# Nanobody replacements against DNA polymerase III subunit chi

The target is DNA polymerase III subunit chi: MTDISFYHLIKRSLEHVLPKLLEKTLEAGGRAVIFASSEERVKEIDDLLWTYNPNSWLPHGTSKDGFTAEQPVWITCENDNANDASYLFLIDGIRLEQINGYKRIFDLFDGHDENAVIDARTRWTFYKEKGVQPTYWQEDENGKWAKAQ

The starting nanobody, numbered sequentially along its chain: QVQLQESGGGLVQAGGSLRLSCAASGRTSSIFVMGWFRQAPGKEREFVAAIYWSSGSTYDADSVKGRFAISRDNAKNTVYLQMNSLKPEDTAVYYCAADIFPSGRGRYTSGRYWGQGTQVTVSS

A model of the two together, with the target as the first chain:
């Protein structure tokens, strides 16, 4: 059974939230795949995961890095689960066509972008029509993720 | 446990070159990624370069791209940082770092190991 969570990004940006969720995924022993909208976005996320923390990096790979099947985090614009990940991260408004095969799906979208919010609502409806009950997360006053719907 | 020992630091004139080495010992069979960070006086530590242990794929920070090259010798469990066209801004303590290879599918052990650092000083 696939668990889909929508993250409405208001106080913290994608660049702050995505690495933290990936850290938690890796700490739980999971493997992650990130679907990005373009090669340029793949490069931006690649740069982020090397540099986001002055005292750390997240182990990850892209098509240029090899050892695809062994990567703990895979970043792709081909929407392929090349590292056999159970945790999927959707950014840039990407809609997942096939929901089966993932344990958890994270849909992260910019809450300050009105069009991104509208598009996220369309994706929410799409998943509900396929029989999935998504969870909607928003930061509360203390910066903690709270279920909003 | 993994232990890391840096060497090769020192004083060099601007435009010169240095080669840093980092030898890994202990339980090295699980090394997944090795690389370098640096910290200049009064600044935050920053990423410099990394190399995937098995594939040899590399990533260099923009500030050093084209001037620094990271490489490895798997037989010696050693990573190297070749630093060319050195600038005074490259003056820093350089730290070697390693992450261990995730054991088995779906499991990751997040221990990072650090060397003690080696000083690089680039004079104008």
């Amino acid at each position: 059974m696939t668990d889909i969570s929508f993250y409405h990004l208001i106080k913290r940006s994608l660049e702050h939230v995505l690495p933290k969720l990936l850290e938690k995924t890796l700490e739980a022993g999971g493997r992650a795949v990130i679907f990005a909208s373009s090669e340029e976005r793949v490069k931006e996320i690649d740069d982020l995961l090397w540099t986001y923390n002055p005292n750390s990096w997240l182990p990850h790979g892209t098509s240029k890095d090899g050892f695809t099947a062994e990567q703990p985090v895979w970043i792709t614009c081909e929407n392929d689960n090349a590292n056999d990940a159970s945790y999927l991260f959707l950014i840039d408004g990407i809609r997942l066509e096939q929901i089966n095969g993932y344990k958890r799906i994270f849909d992260l979208f910019d809450g300050h972008d009105e069009n991104a919010v509208i598009d996220a609502r369309t994706r929410w409806t799409f998943y509900k029509e396929k029989g999935v009950q998504p969870t909607y997360w928003q930061e509360d006053e203390n910066g903690k993720w709270a279920k909003a719907q | 446990q993994v232990q890391l020992q840096e060497s090769g630091g020192g004083l060099v004139q601007a435009g010169g070159s240095l080669r840093l080495s980092c030898a890994a010992s202990g339980r090295t069979s699980s090394i997944f990624v090795m690389g370098w960070f640096r910290q200049a006086p009064g600044k935050e530590r920053e990423f410099v370069a990394a190399i995937y242990w098995s594939s040899g794929s590399t990533y260099d920070a923009d500030s050093v791209k084209g001037r620094f090259a990271i490489s490895r010798d798997n037989a010696k469990n050693t990573v190297y940082l070749q630093m060319n066209s050195l600038k005074p801004e490259d003056t820093a303590v350089y730290y070697c770092a390693a992450d261990i290879f995730p054991s088995g599918r779906g499991r990751y052990t997040s221990g990072r190991y650090w060397g003690q650092g080696t000083q690089v000083t680039v004079s104008s």

All structures and outcomes here are computed predictions, with nothing measured in a lab.

## Trial 1: D99->F

In the binder's CDR3, D99 rests against target W57 and hydrogen bonds to it. With phenylalanine here, the nanobody is predicted to bind more weakly, so the starting design remains the running best. The variant has no reliable pose, but a large ring would give up the hydrogen bond and may crowd the tryptophan.

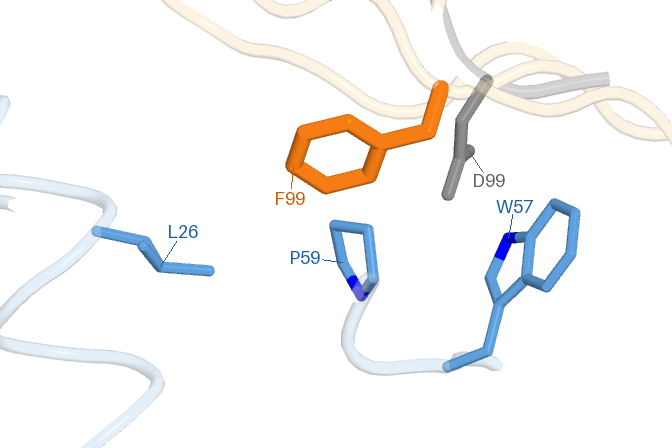
D99->F near target L26, W57 and P59, with the old side chain gray, the new one orange and target residues blue. In every panel, a dashed line is a polar contact in that particular model; only those that persist from model to model count as bonds in the text.

## Trial 2: R105->Y

CDR3 residue R105 forms a salt bridge with target D84 while lying against the like-charged target R31. Predicted affinity falls with tyrosine, and arginine stays. The new contacts are uncertain, though losing the salt bridge may cost more than relieving the repulsion gains.

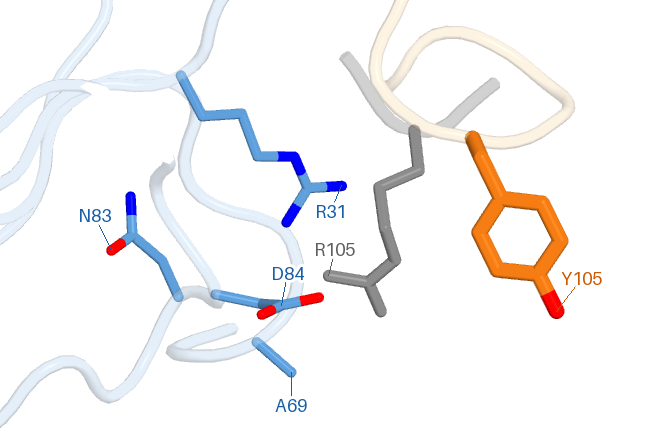
R105->Y near target R31, N83 and D84.

## Trial 3: S54->V

Binder S54, in CDR2, touches target F67. Valine is predicted to destabilize the complex and is dropped. A hydrophobic side chain beside an aromatic ring seems reasonable, and without a dependable structure the contacts do not explain the loss.

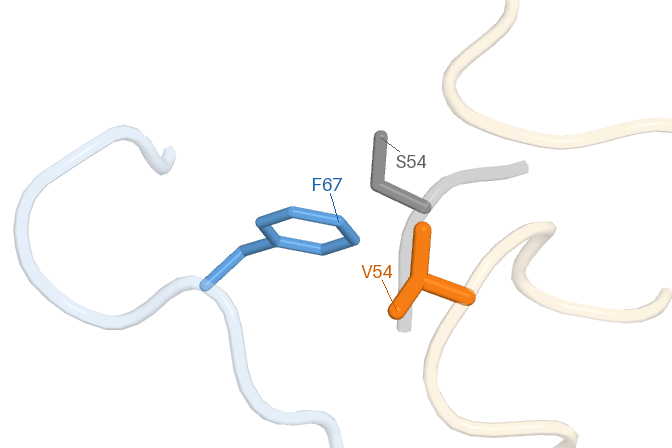
S54->V beside target F67.

## Trial 4: G35->W

G35, in CDR1, only grazes target W57. The tryptophan variant is predicted to bind far more weakly, so glycine remains. No convincing pose emerges. Since nearby binder V33 and F37 already contact target W57, there is probably no room for a bulky ring.

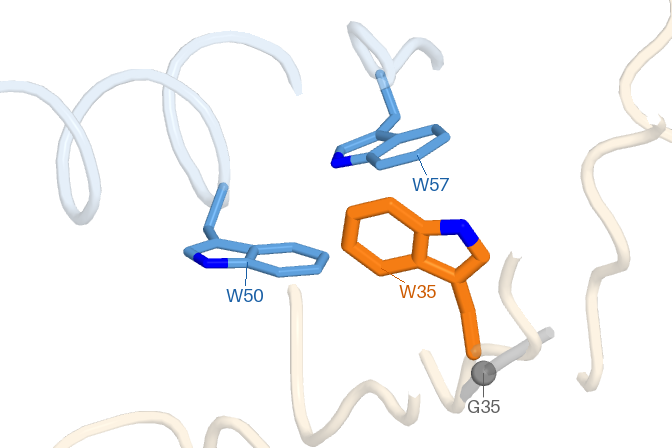
G35->W with target W50 and W57.

## Trial 5: Y59->W/R107->N

CDR2 residue Y59 lies against target W50 and D47, hydrogen bonding to the latter, while R107 in CDR3 just brushes target G29. Predicted affinity falls sharply, and neither replacement is kept. The variant cannot be placed with confidence. Losing the tyrosine's bond to the aspartate is a plausible cause, but the two effects cannot be separated.

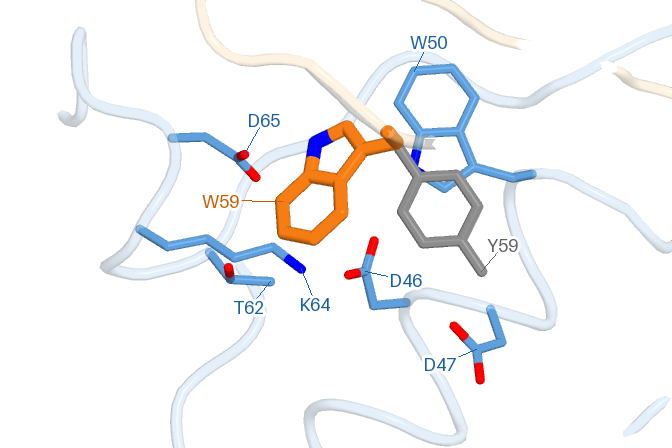
Y59->W laid onto the earlier design's pose, near target D46, D47, W50 and D65.

## Trial 6: Y52->R/S110->Y

Binder Y52, in CDR2, contacts target W50, H60 and D65 and hydrogen bonds to the H60 backbone. S110, in CDR3, has no consistent partner. Together the replacements are predicted to stabilize the complex, and this becomes the running best.

Binder R52 keeps the tyrosine's contacts, adding salt bridges to target D46 and D65 and a further hydrogen bond to H60. Binder Y110 reaches target P59 and P72. The pose also shifts: binder F101 meets target F67, while binder S55 and S57 lose their hydrogen bonds to target D65. Charge pairing, added aromatic packing or both could account for the gain.

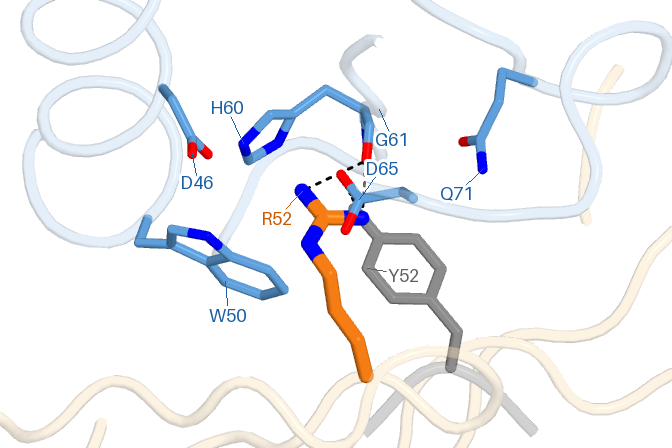
Y52->R among target D46, W50, H60 and D65.

## Trial 7: R112->M

CDR3 residue R112 leans on target W57 and hydrogen bonds to its backbone and to target S56. With methionine, the nanobody is predicted to bind far more tightly, and the replacement carries forward.

M112 sits against target S56 and W57 without those hydrogen bonds. Elsewhere, binder F37 regains target P54 and binder Y59 bonds again to target D47, although binder R52 loses its salt bridge to target D46. A flexible, uncharged side chain probably suits the tryptophan's surroundings because it avoids the cost of partly burying a charge.

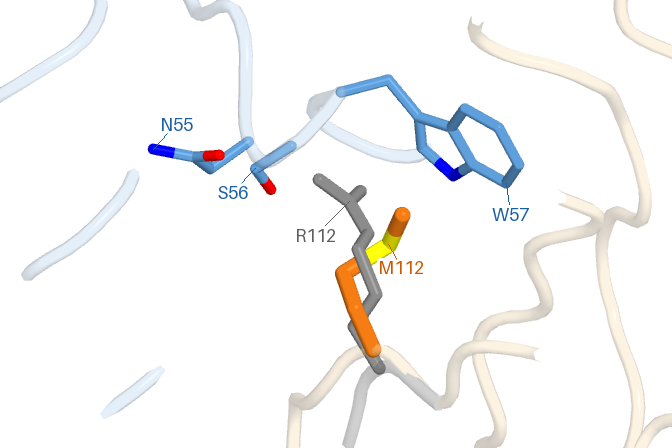
R112->M near target N55, S56 and W57, with the old binder laid onto the new pose.

## Trial 8: S54->R

In the running best, binder S54 still touches target F67. Predicted affinity rises with arginine, which is kept. R54 maintains that contact and adds a salt bridge to target E70. In CDR3, Y108 gains a backbone-to-backbone hydrogen bond with target L26, and Y110 trades target P59 for E23 and E27. Reach and charge are the likely advantages, since the valine tried earlier offers neither.

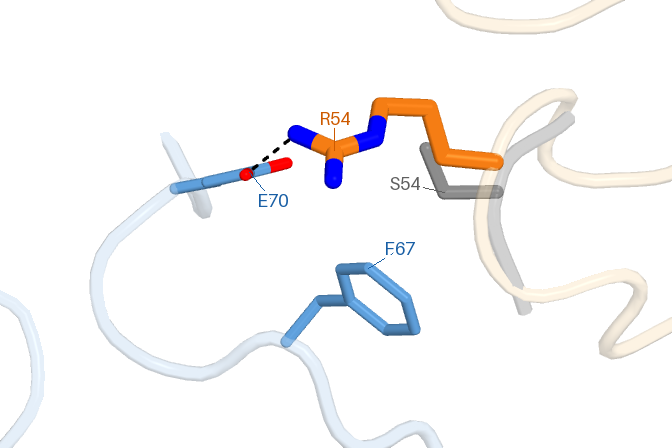
S54->R with target F67 and E70.

## Trial 9: Y108->T

Besides its backbone bond, binder Y108 nestles against target L26 and P59. Threonine is predicted to destabilize the complex, so tyrosine stays. T108 holds no lasting contact, and the hydrogen bonds from binder R45 to target N55 and from binder Y110 to target Y52 disappear. The ring appears to anchor CDR3 on a hydrophobic patch that a short side chain cannot reach.

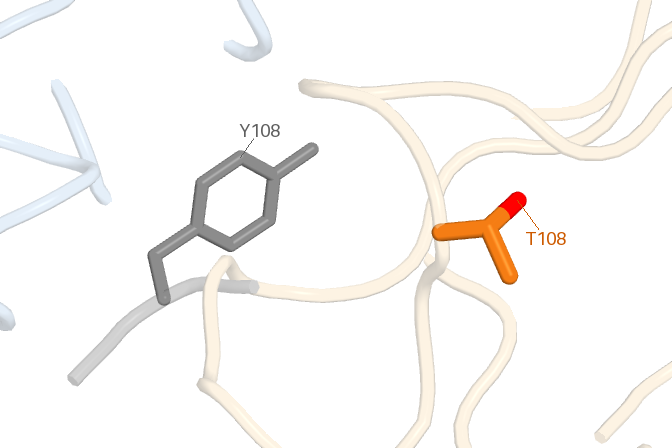
Y108->T, with the old binder laid onto the new pose.

## Trial 10: F101->W

F101, in CDR3, rests on target P72. Predicted affinity is essentially unchanged with tryptophan, and the running best stands. W101 touches the same proline and gains no other partner, so the extra ring surface seems to go unused.

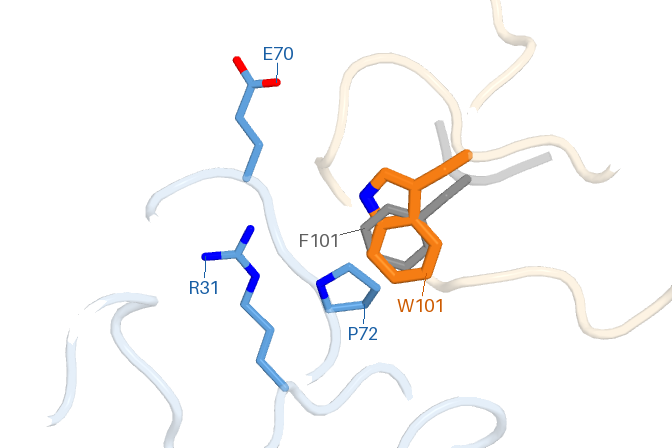
F101->W near target R31, E70 and P72.

## Trial 11: F32->Y

CDR1 residue F32 lies against target P59 and P72. The tyrosine variant is predicted to bind about as tightly and is not adopted. Y32 keeps both prolines and hydrogen bonds to the target E70 backbone, while binder Y108 loses its backbone bond to target L26. These changes may cancel, or the new bond may be worth little more than the bonds to water it replaces.

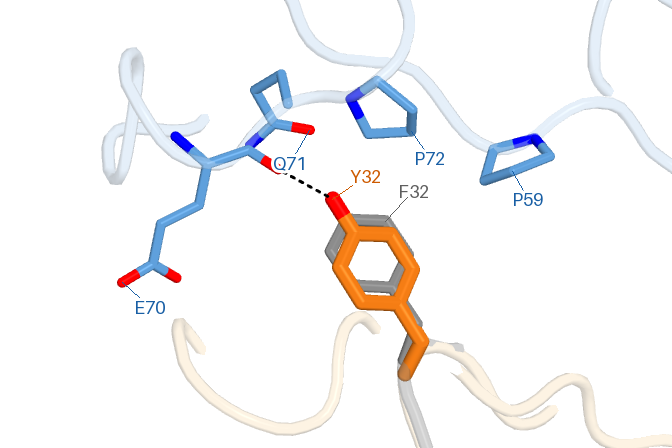
F32->Y with target P59, E70, Q71 and P72.

## Trial 12: F101->Q

Here the binder's F101 ring, which contacts target P72, gives way to a polar amide. Predicted affinity holds about level, and phenylalanine is retained. Q101 only skims target E70. Binder Y110 picks up target L26, while binder S57 leaves target D65 and binder Y108 loses its backbone bond. Taken with the tryptophan result, this suggests that position 101 contributes little.

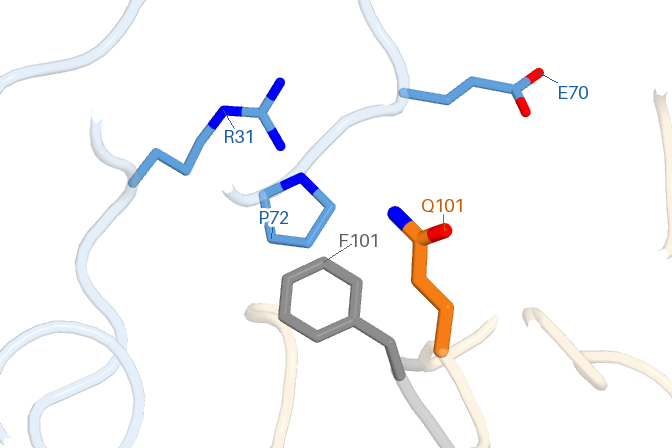
F101->Q near target R31, E70 and P72.

## Trial 13: R52->Y

Binder R52 contacts target W50, bonds to the H60 backbone and forms a salt bridge with D65. Restoring the original tyrosine leaves predicted affinity about the same, and the running best keeps arginine.

Binder Y52 preserves the packing and the backbone bond, and hydrogen bonds to target D65 in place of the salt bridge. A positive charge therefore seems optional here. That points toward S110->Y as the source of the gain in trial 6, although the binder has changed elsewhere since then.

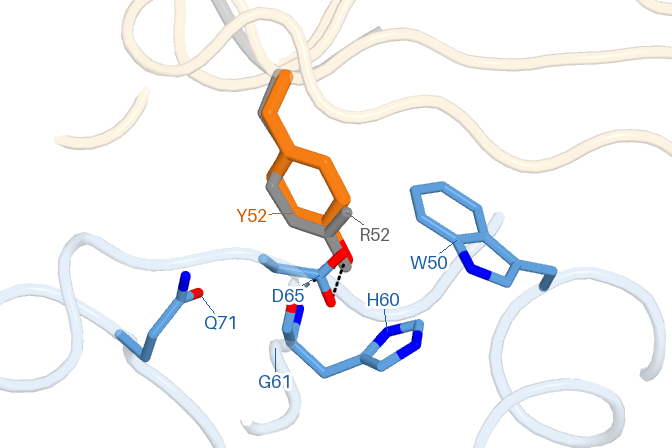
R52->Y among target W50, H60 and D65.

## Trial 14: Y108->N

Asparagine replaces the binder tyrosine that sits on target L26 and P59. This variant is predicted to bind more weakly and is set aside. N108 makes only glancing contact with target E27, and binder Y110 loses its packing against target E23 and E27 and its bond to target Y52. As with threonine, a small polar residue seems to loosen the neighboring part of the loop.

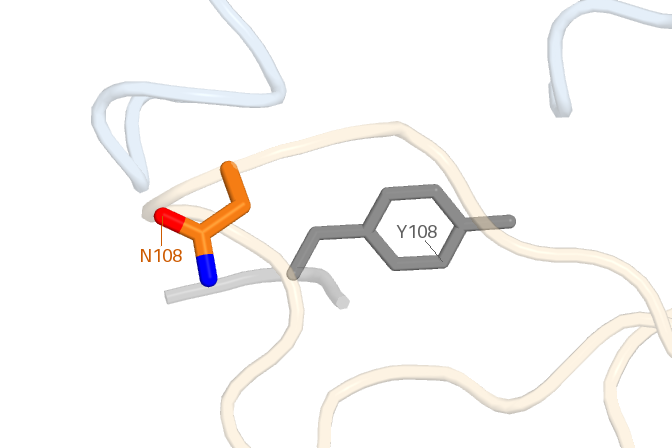
Y108->N, with the old binder laid onto the new pose.

## Trial 15: A97->L

A97, at the base of CDR3, touches target W57. Predicted affinity falls with leucine, so alanine stays. L97 still contacts the tryptophan, but more distant contacts go: binder S57 with target D65, binder Y110's packing on target E23, and binder Y108's backbone bond to target L26. The larger side chain may nudge the binder out of a close fit.

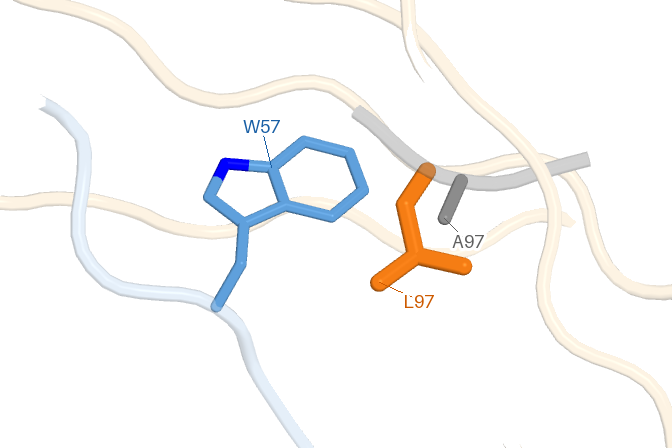
A97->L beside target W57.

## Trial 16: A50->Y/R52->S

Both of these CDR2 residues touch target W50, and R52 also engages target D65 and the H60 backbone. The pair is predicted to destabilize the complex severely and is discarded. There is no trustworthy pose to inspect. Tyrosine may collide with the tryptophan, and serine is probably too short for arginine's contacts, but neither replacement is tested alone.

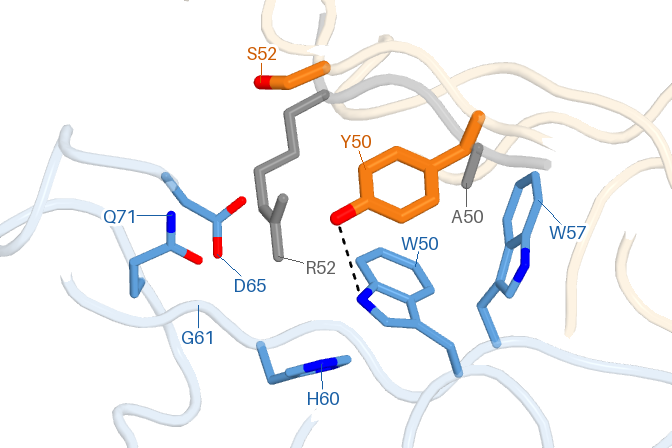
A50->Y/R52->S near target W50, W57, H60 and D65.

## Trial 17: F32->E/D99->I

Binder F32 covers target P59 and P72, and binder D99 hydrogen bonds to target W57. With both replaced, predicted affinity falls steeply, leaving the running best unchanged.

E32 finds no stable partner, while I99 touches target W57 and P59 without the hydrogen bond. Binder Y108 also slips from target L26 to R31. A carboxylate is probably a poor match for the prolines, and the lost bond echoes trial 1, but each replacement's share is unknown.

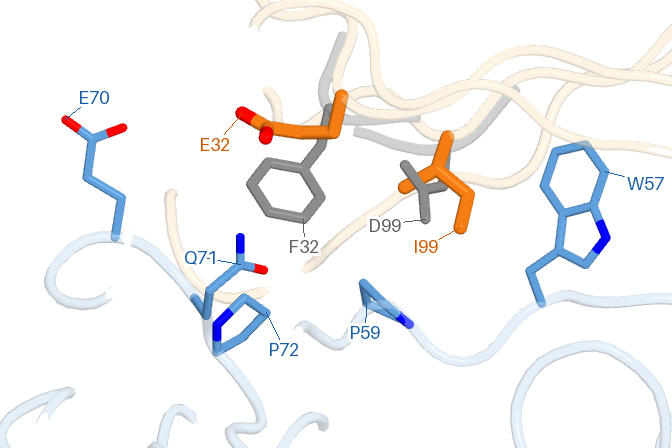
F32->E/D99->I with target W57, P59 and P72.

## What the predictions favor

The best design overall comes from trial 8. It carries Y52->R/S54->R/S110->Y/R112->M and is predicted to bind far more tightly than the start, with a confidently modelled interface.

Its sequence is: QVQLQESGGGLVQAGGSLRLSCAASGRTSSIFVMGWFRQAPGKEREFVAAIRWRSGSTYDADSVKGRFAISRDNAKNTVYLQMNSLKPEDTAVYYCAADIFPSGRGRYTYGMYWGQGTQVTVSS

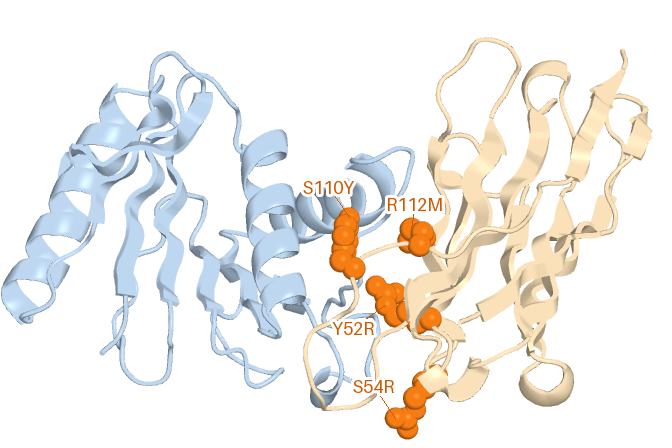
The whole final complex, with the target pale blue, the binder pale orange and side chains that differ from the start as orange spheres.

The predictions favor a close, mostly nonpolar fit around target W50 and W57. Binder V33, F37, F47 and Y59 supply packing, G35, A50 and A97 appear to leave room, and D99 hydrogen bonds to target W57. Methionine in place of arginine at binder position 112, beside that same tryptophan, gives the largest predicted gain of any trial.

Around this core, the models favor aromatic side chains: binder F32 or a tyrosine on target P59 and P72, and binder Y108 on target L26 and P59. Binder Y110 probably helps too, hydrogen bonding to target E23, Y52 and S56. Facing the target's acidic residues, CDR2 benefits from arginine at position 54 to reach E70, while either arginine or tyrosine at position 52 can engage D65 and the H60 backbone. Binder position 101 tolerates both a larger ring and a polar amide.

The predictions argue against adding bulk at binder positions 35 and 97, putting short polar residues at 108, or using phenylalanine at 99, valine at 54 or tyrosine at 105. Y59->W/R107->N, A50->Y/R52->S and F32->E/D99->I are strongly disfavored as well, though only as pairs.